Nanobody design against the bacterial ribonuclease VapC

The nanobody covers a mostly helical surface of the bacterial ribonuclease VapC. A patch of aromatic and aliphatic side chains lies among charged residues there, and the site extends over an asparagine-bearing loop and the C-terminal tail. All structures and outcomes described here are computed predictions, and none has been measured.

Target sequence: MNLLDSSGWIEYFANGPNAGHFASVATATATLLVPTIVLHEVYRWAEREGGESAANRIMLAMQEGAVVVLDADLAIAAARLARRHKLPTADSIIYATAQSRGATVWTQDDDFEDLPGVRYFAKSPPGRPKM

Starting nanobody: DVQLVESGGGLVQAGGSLRLSCAASGFTFSKFEMYWGRQAPGKGREWVSGINPFLLKTYYADSVKGRFTISRDNAKNTLYLQMNNLKPEDTALYYCARRDHEVPGSDYWGQGTQVTVSS

This is the structural model for those sequences.
């Protein structure tokens, strides 16, 4: 099971330098978890970048994965992980979701870099598309 | 099978215009980044222009900005390149391509359509 955080989704949809690393996860929808907080964060970015029509297309694409709601148990687990690992609220929900489902977090966010169960990709300089 | 078939090339005088088309089949066109590339005689392949499938943002090589316009029609599974103010240095075989992020260097592309710009 895999979980792409908001930074990974944004890199994929924007076709950034690391989009190739995230595309393998984003397209393998049978093993993809999508926390509702990630839908929220990506929607805001997508609407800002390409308007409501683009945001709606992106939401449809993301929801081909398994959407995971924030329930009470998960919210409490996230609060404990936030304190333990000094994570921002959204990141703690993402990490708790991954832990609860045995999923790997794929990310460009360095808040996750040193955590177990994370595939971290540092941002790369912009490059030309490969021919 | 993935198929990309380019058309619309030809011989044109400098300052002229051409519109290239790429008919796509064998995949869900609306989910894929598409781009145009070109290969001049004796040179390597050069990326020309791309279009994001989700944001619909367009990108251009510096050499063609302001002269070329990429577009797509997802209902017709067709990619376009409008080329204006053509220069002799634009002479090349033009091909459309589908980005494949899973295997680097494994993008799908067509056989291309020749554009020749006379001075």
């Amino acid at each position: 099971m895999n979980l792409l955080d908001s930074s990974g989704w944004i890199e994929y949809f924007a076709n950034g330098p690391n989009a190739g690393h995230f595309a393998s996860v984003a397209t393998a929808t049978a093993t993809l978890l999508v926390p509702t907080i990630v839908l929220h964060e990506v929607y805001r970015w997508a609407e800002r970048e390409g308007g409501e029509s683009a945001a709606n297309r992106i939401m449809l694409a993301m929801q081909e994965g398994a959407v995971v709601v924030l329930d009470a148990d998960l919210a409490i687990a996230a609060a404990r992980l936030a304190r333990r690992h000094k994570l921002p609220t959204a990141d703690s929900i993402i990490y708790a979701t991954a832990q609860s489902r045995g999923a790997t977090v794929w990310t460009q966010d360095d808040d996750f870099e040193d955590l177990p169960g994370v595939r971290y990709f540092a941002k790369s300089p912009p490059g030309r598309p490969k021919m | 099978d993935v198929q990309l078939v380019e058309s619309g090339g030809g011989l044109v005088q400098a300052g002229g215009s051409l519109r290239l088309s790429c008919a796509a089949s064998g995949f869900t066109f609306s989910k894929f980044e598409m781009y145009w590339g070109r290969q001049a005689p004796g040179k390597g392949r050069e990326w020309v222009s791309g279009i994001n499938p989700f944001l619909l943002k367009t990108y251009y090589a510096d050499s063609v900005k302001g002269r070329f316009t990429i577009s797509r029609d997802n209902a017709k599974n067709t990619l376009y390149l409008q080329m204006n103010n053509l220069k002799p240095e634009d002479t090349a075989l033009y091909y459309c391509a589908r980005r494949d992020h899973e295997v680097p260097g494994s993008d799908y592309w067509g056989q291309g359509t020749q554009v020749t710009v006379s001075s």

In the starting model, the binder's CDR2 covers the hydrophobic patch. Its Phe54 rests against target Tyr12, Phe13 and Ile58, Leu55 against target Trp45, and Leu56 against target Arg57. Binder Lys31 and Lys57 form salt bridges with target Glu64 and Glu49, respectively. Binder Glu33 and His101 both hydrogen-bond to target Asn15, while binder Tyr35 and Trp47 meet Met131 in the target's tail. Each mutant is made from, and compared with, the working design, meaning the best sequence up to that point.

1. L55D, in CDR2, gives a much lower predicted affinity. Leu55 lies against the indole ring of target Trp45, and with aspartate in its place the nanobody cannot be positioned reliably on the target. A short, charged side chain probably gives up the hydrophobic contact and pays to shed water in nonpolar surroundings. Leucine stays.

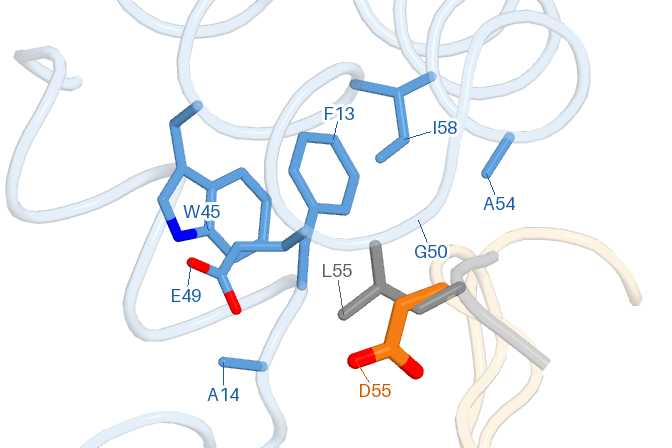
L55D among target residues including Phe13, Trp45, Glu49 and Ile58, with the old side chain gray, the new one orange and the target's residues blue. Each close-up shows one of several predicted models, with close polar atoms joined by dashes; the text counts only contacts that most of the models share.

2. E33D + L56I comes out behind in the prediction, and neither edit is kept. In the working design, Glu33 of CDR1 hydrogen-bonds to target Asn15 and Leu56 of CDR2 leans on target Arg57. The mutant yields no dependable model of the complex. Aspartate may be too short for the bond, and isoleucine's branching may spoil the packing, but this pair cannot separate the two effects.

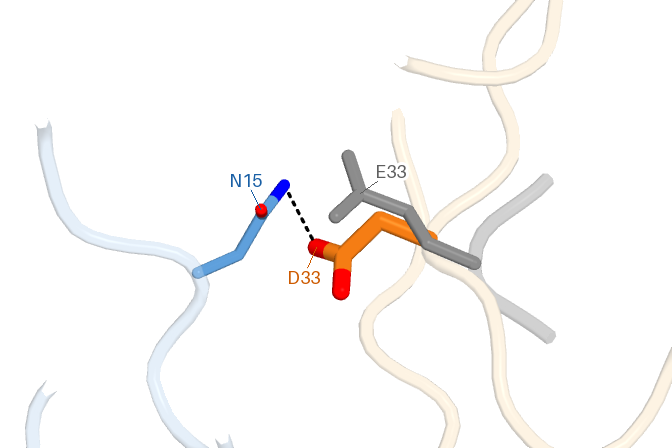
The E33D edit beside target Asn15.

3. With K57H, in CDR2, predicted affinity is essentially unchanged. The lysine's salt bridge to target Glu49 gives way to a hydrogen bond from histidine to that residue's backbone, and binder His101 loses its contact with target Ala23. One polar contact seems able to stand in for another here, so the charge pair looks dispensable. The working design retains Lys57.

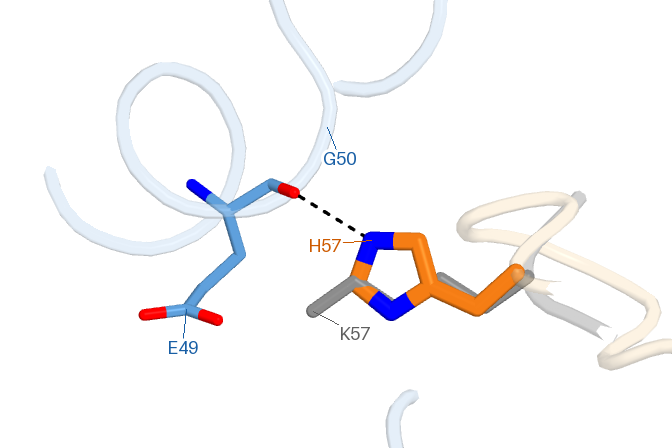
K57H with target Glu49 and Gly50.

4. F54D + L55W falls far behind in the prediction. The edits replace the CDR2 side chains that cover target Tyr12, Phe13, Ile58 and Trp45, and no trustworthy binding geometry emerges. Aspartate would bring a charge into a hydrophobic patch, while tryptophan may be too bulky for the leucine's space. Either could account for the loss, and both are dropped.

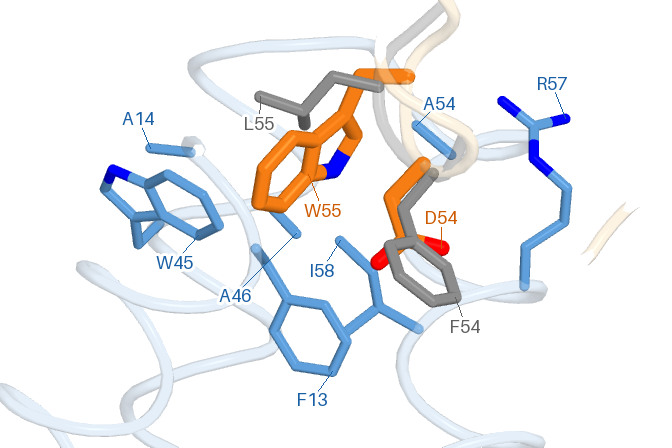
F54D + L55W laid onto the working design's pose, with target residues including Phe13, Trp45, Arg57 and Ile58.

5. Predicted affinity is lower for F54M + D107R. Phe54 sits against target Tyr12, Phe13 and Ile58, whereas Asp107 in CDR3 has no consistent target contact. Exchanging a flat ring for flexible methionine is thus a plausible cause. However, the mutant's placement is too uncertain to show new contacts, and the charge reversal could also contribute. The working design is unchanged.

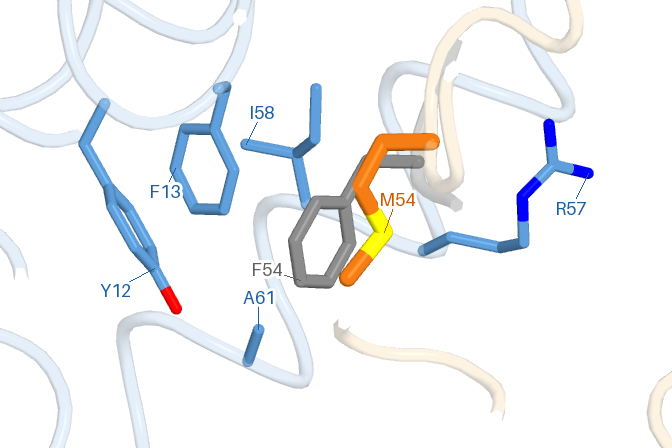
F54M with target Tyr12, Phe13, Arg57, Ile58 and Ala61.

6. F54W comes out ahead in the prediction. Tryptophan preserves the phenylalanine's contacts with target Tyr12, Phe13 and Ile58, along with the backbone hydrogen bond to target Arg57, and also reaches target Ala61. The larger ring system probably fills the hydrophobic patch more completely while keeping its aromatic character. Trp54 enters the working design.

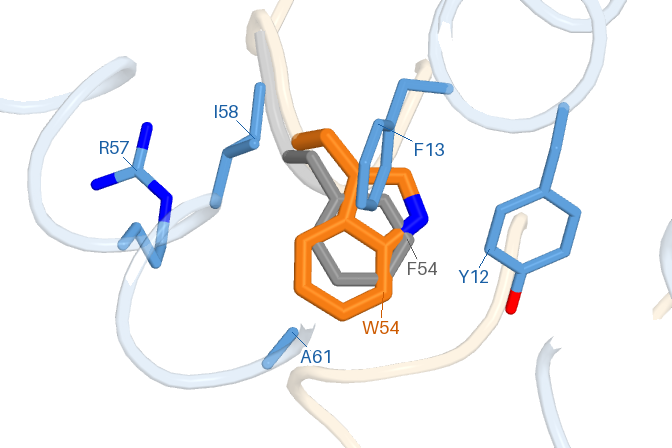
F54W with target Tyr12, Phe13, Arg57, Ile58 and Ala61.

7. H101Y, in CDR3, finishes about level in the prediction. In the model of the current working design, His101 only grazes target Asn15, Ala19, Gly20 and Ala23. Tyrosine settles against these residues and hydrogen-bonds to Asn15. The closer fit brings no clear predicted gain, which the contacts do not explain, and the edit is not adopted.

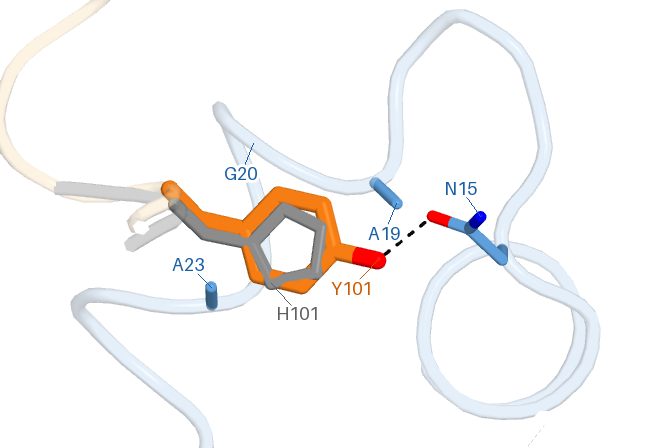
H101Y with target Asn15, Ala19, Gly20 and Ala23.

8. L56I on its own lowers predicted affinity. Leu56 lies along target Arg57, but isoleucine makes only a glancing contact. The two side chains have the same size and similar hydrophobicity, so shape is the likely cause: isoleucine branches closer to the backbone and may reach less well along the arginine. This suggests that L56I contributed to the loss in mutant 2, though it leaves the effect of E33D open. Leu56 remains.

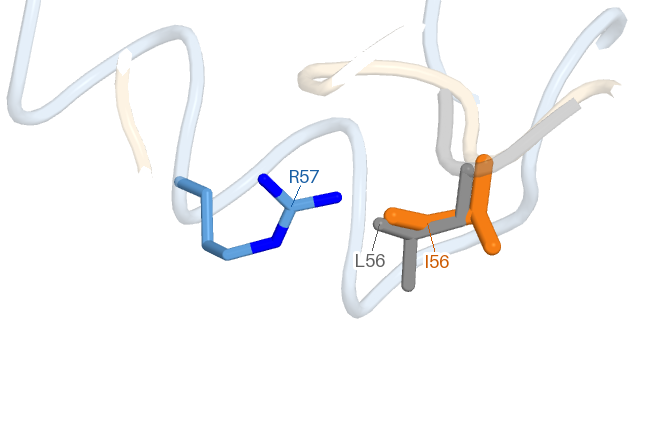
L56I next to target Arg57.

9. R99K, in CDR3, makes no appreciable difference to predicted affinity. Arginine just brushes target Met131, and lysine instead rests against target Asn15. Both are long and positively charged, and neither appears to offer an advantage over the other. The edit is set aside.

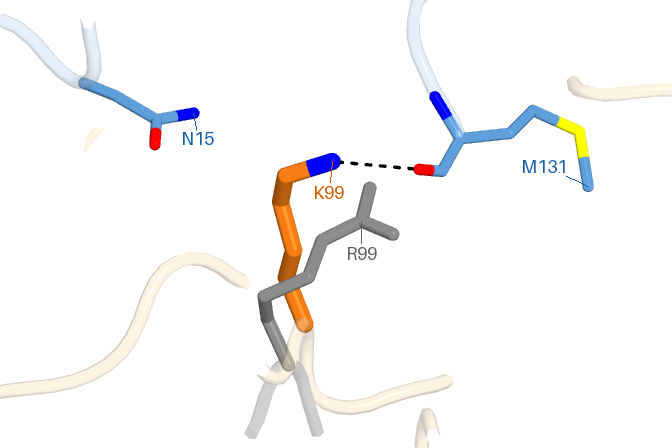
R99K with target Asn15 and Met131.

10. For R99E, predicted affinity is higher. In place of arginine's faint contact with target Met131, glutamate hydrogen-bonds to target Asn15, and binder Glu33 gains close contact with the same asparagine. A carboxylate is a good acceptor for an amide's hydrogens. Its negative charge may also suit the target's tail, which carries Arg128 and Lys130, better than arginine or lysine does. Glu99 is carried forward.

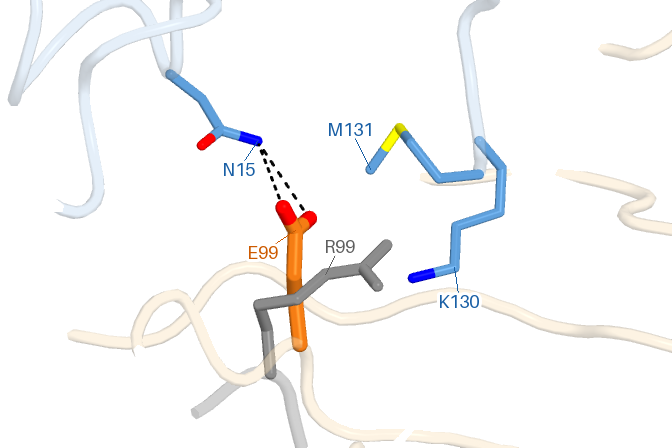
R99E with target Asn15, Lys130 and Met131.

11. H101Y + D107Y moves ahead in the prediction, and both CDR3 edits join the working design. His101 by now hydrogen-bonds to target Asn15 and contacts target Gly20 and Ala23. Tyr101 keeps these interactions and adds target Ala19, where small side chains plausibly leave room for a broad ring. Position 107 merely trades a marginal contact with target Lys130 for one with target Arg128. H101Y was neutral before Glu99 was present and D107Y is untested alone, so the gain could come from either edit or from their combination.

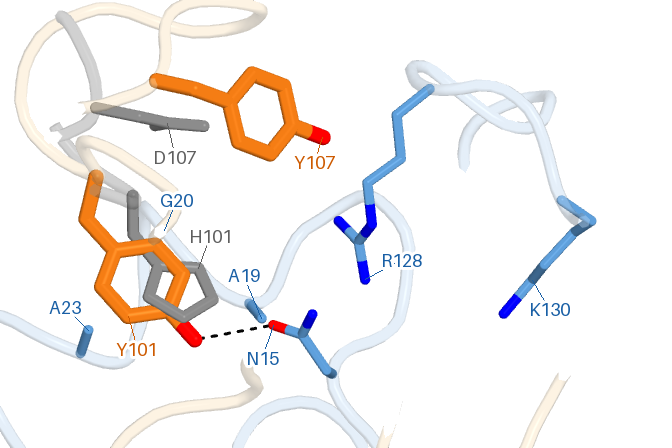
H101Y + D107Y with target Asn15, Ala19, Gly20, Ala23, Arg128 and Lys130.

12. P53D, in CDR2, sharply lowers predicted affinity. Pro53 has only slight contact with target Arg57, yet the mutant has no reliably modelled binding mode. Lost contact hardly explains so large a drop. Proline may hold the loop in the shape that presents Trp54 and Leu55, or a charge may be unwelcome so near the hydrophobic patch. Proline is retained.

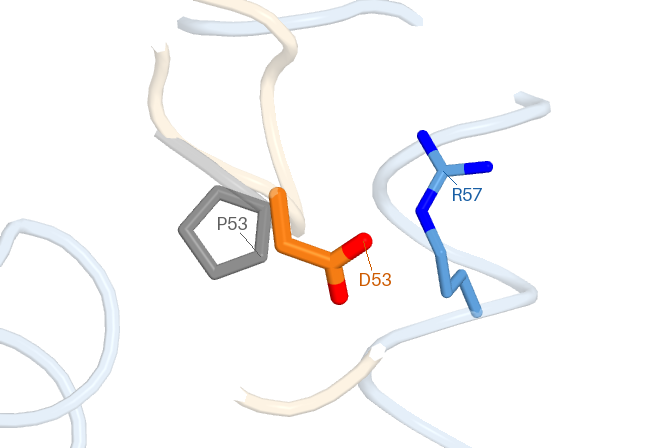
P53D laid onto the working design's pose, beside target Arg57.

13. N52T + L55Y lands far behind in the prediction and is discarded. In the working design's CDR2, Asn52 hydrogen-bonds to the backbone of target Phe13, and Leu55 fits against target Trp45 and Glu49. Where the mutant would sit is unclear. Threonine may fall short of the backbone, and tyrosine may crowd the leucine's site, as tryptophan may in mutant 4. Neither edit is tested alone.

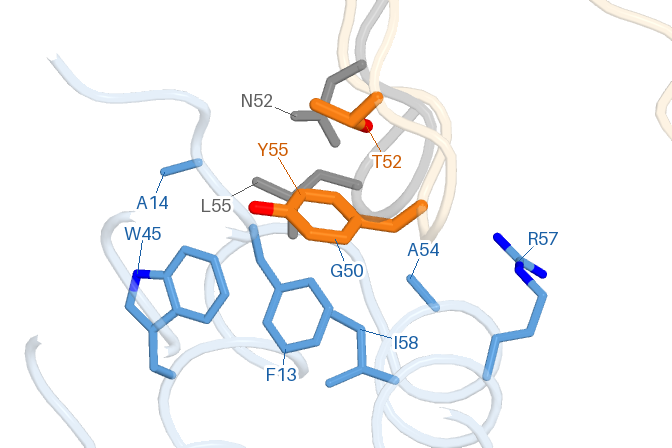
N52T + L55Y among target residues including Phe13, Ala14, Trp45 and Ala54.

14. Y35I + Y107V has a lower predicted affinity. Tyr35 in CDR1 hydrogen-bonds to target Asn15 and lies against target Met131, whereas isoleucine only skims target Lys130 and Met131. Val107 loses the tyrosine's light touch on target Arg128. Binder Tyr101 also loses its bond to target Asn15 and its contact with target Ala19, although binder Trp109 picks up Met131. A weakened network around Asn15 is a reasonable explanation, but each edit's share is unknown. Both tyrosines stay.

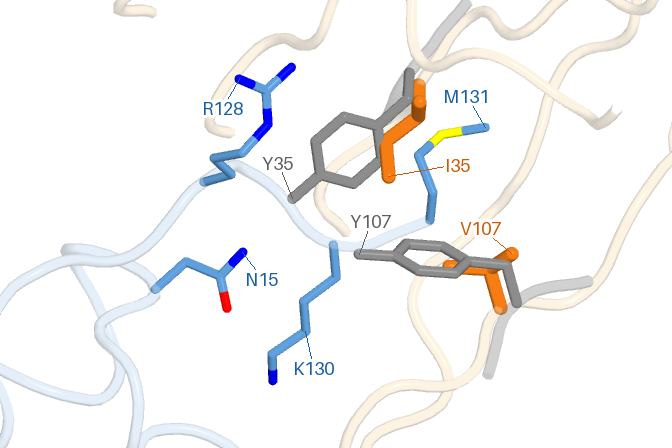
Y35I + Y107V with target Asn15, Arg128, Lys130 and Met131.

15. The prediction puts W54Y + E99T behind the working design. Tyr54 keeps much of the aromatic packing and adds a hydrogen bond to target Tyr12, but it no longer covers target Arg57 and Ala61, although the backbone bond to Arg57 survives. Glu99, which in the working design now forms a salt bridge with target Arg128, becomes a threonine that scarcely reaches target Asn15. Binder Tyr101 loses its bond to Asn15 as well. New contacts from binder Tyr35 and Tyr107 to target Pro129, and from binder Trp109 to target Met131, apparently do not compensate. Either edit could be responsible, and neither is kept.

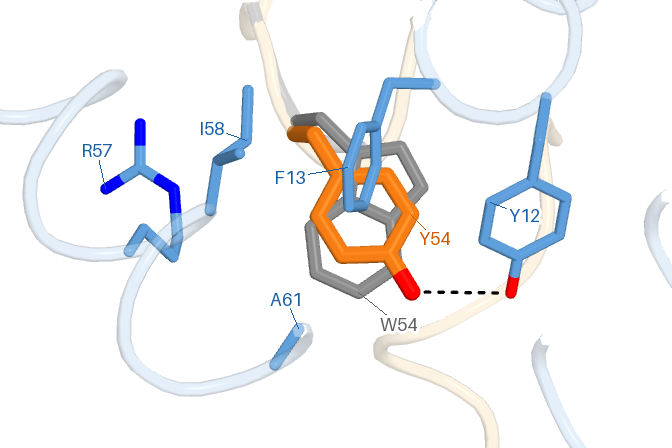
The W54Y edit with target Tyr12, Phe13, Arg57, Ile58 and Ala61.

The best design overall is mutant 11, which carries F54W + R99E + H101Y + D107Y. Its predicted affinity is far higher than that of the starting nanobody, and its interface is modelled with moderate confidence.

Final sequence: DVQLVESGGGLVQAGGSLRLSCAASGFTFSKFEMYWGRQAPGKGREWVSGINPWLLKTYYADSVKGRFTISRDNAKNTLYLQMNNLKPEDTALYYCAREDYEVPGSYYWGQGTQVTVSS

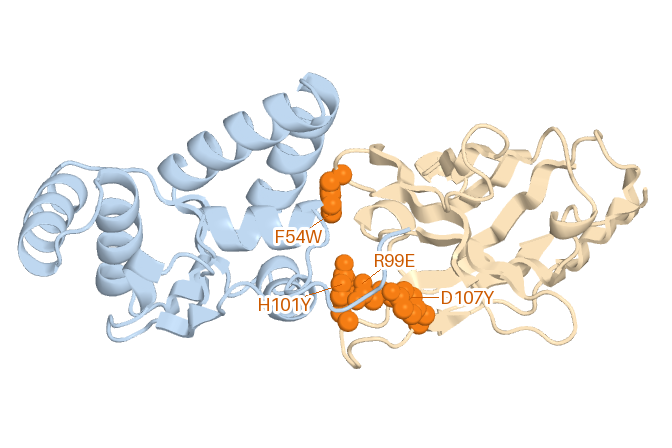
The whole final complex, with the target pale blue, the binder pale orange and the side chains that differ from the start shown as orange spheres.

Against this target, the predictions favor a closely fitted hydrophobic CDR2. Binder position 54 does best with a large aromatic, with tryptophan spanning target Tyr12, Phe13, Arg57, Ile58 and Ala61. Leucine is the preferred residue among those tried at 55, against target Trp45, and at 56, against target Arg57. Pro53 is worth keeping, as is Asn52 on less direct evidence, while position 57 accepts lysine or histidine.

The predictions also favor a polar network around target Asn15, supplied by binder Glu33, Tyr35 and Tyr101, with an acidic residue at binder position 99 that can reach target Asn15 or Arg128. Binder Tyr101 and Tyr107 are supported as a pair. The clearest things to avoid in the binder are aspartate at 53 or 55, isoleucine at 56 and a positive charge at 99. Combined edits further suggest, with less certainty, avoiding bulky aromatics at 55, smaller or charged side chains at 54, and the loss of Tyr35.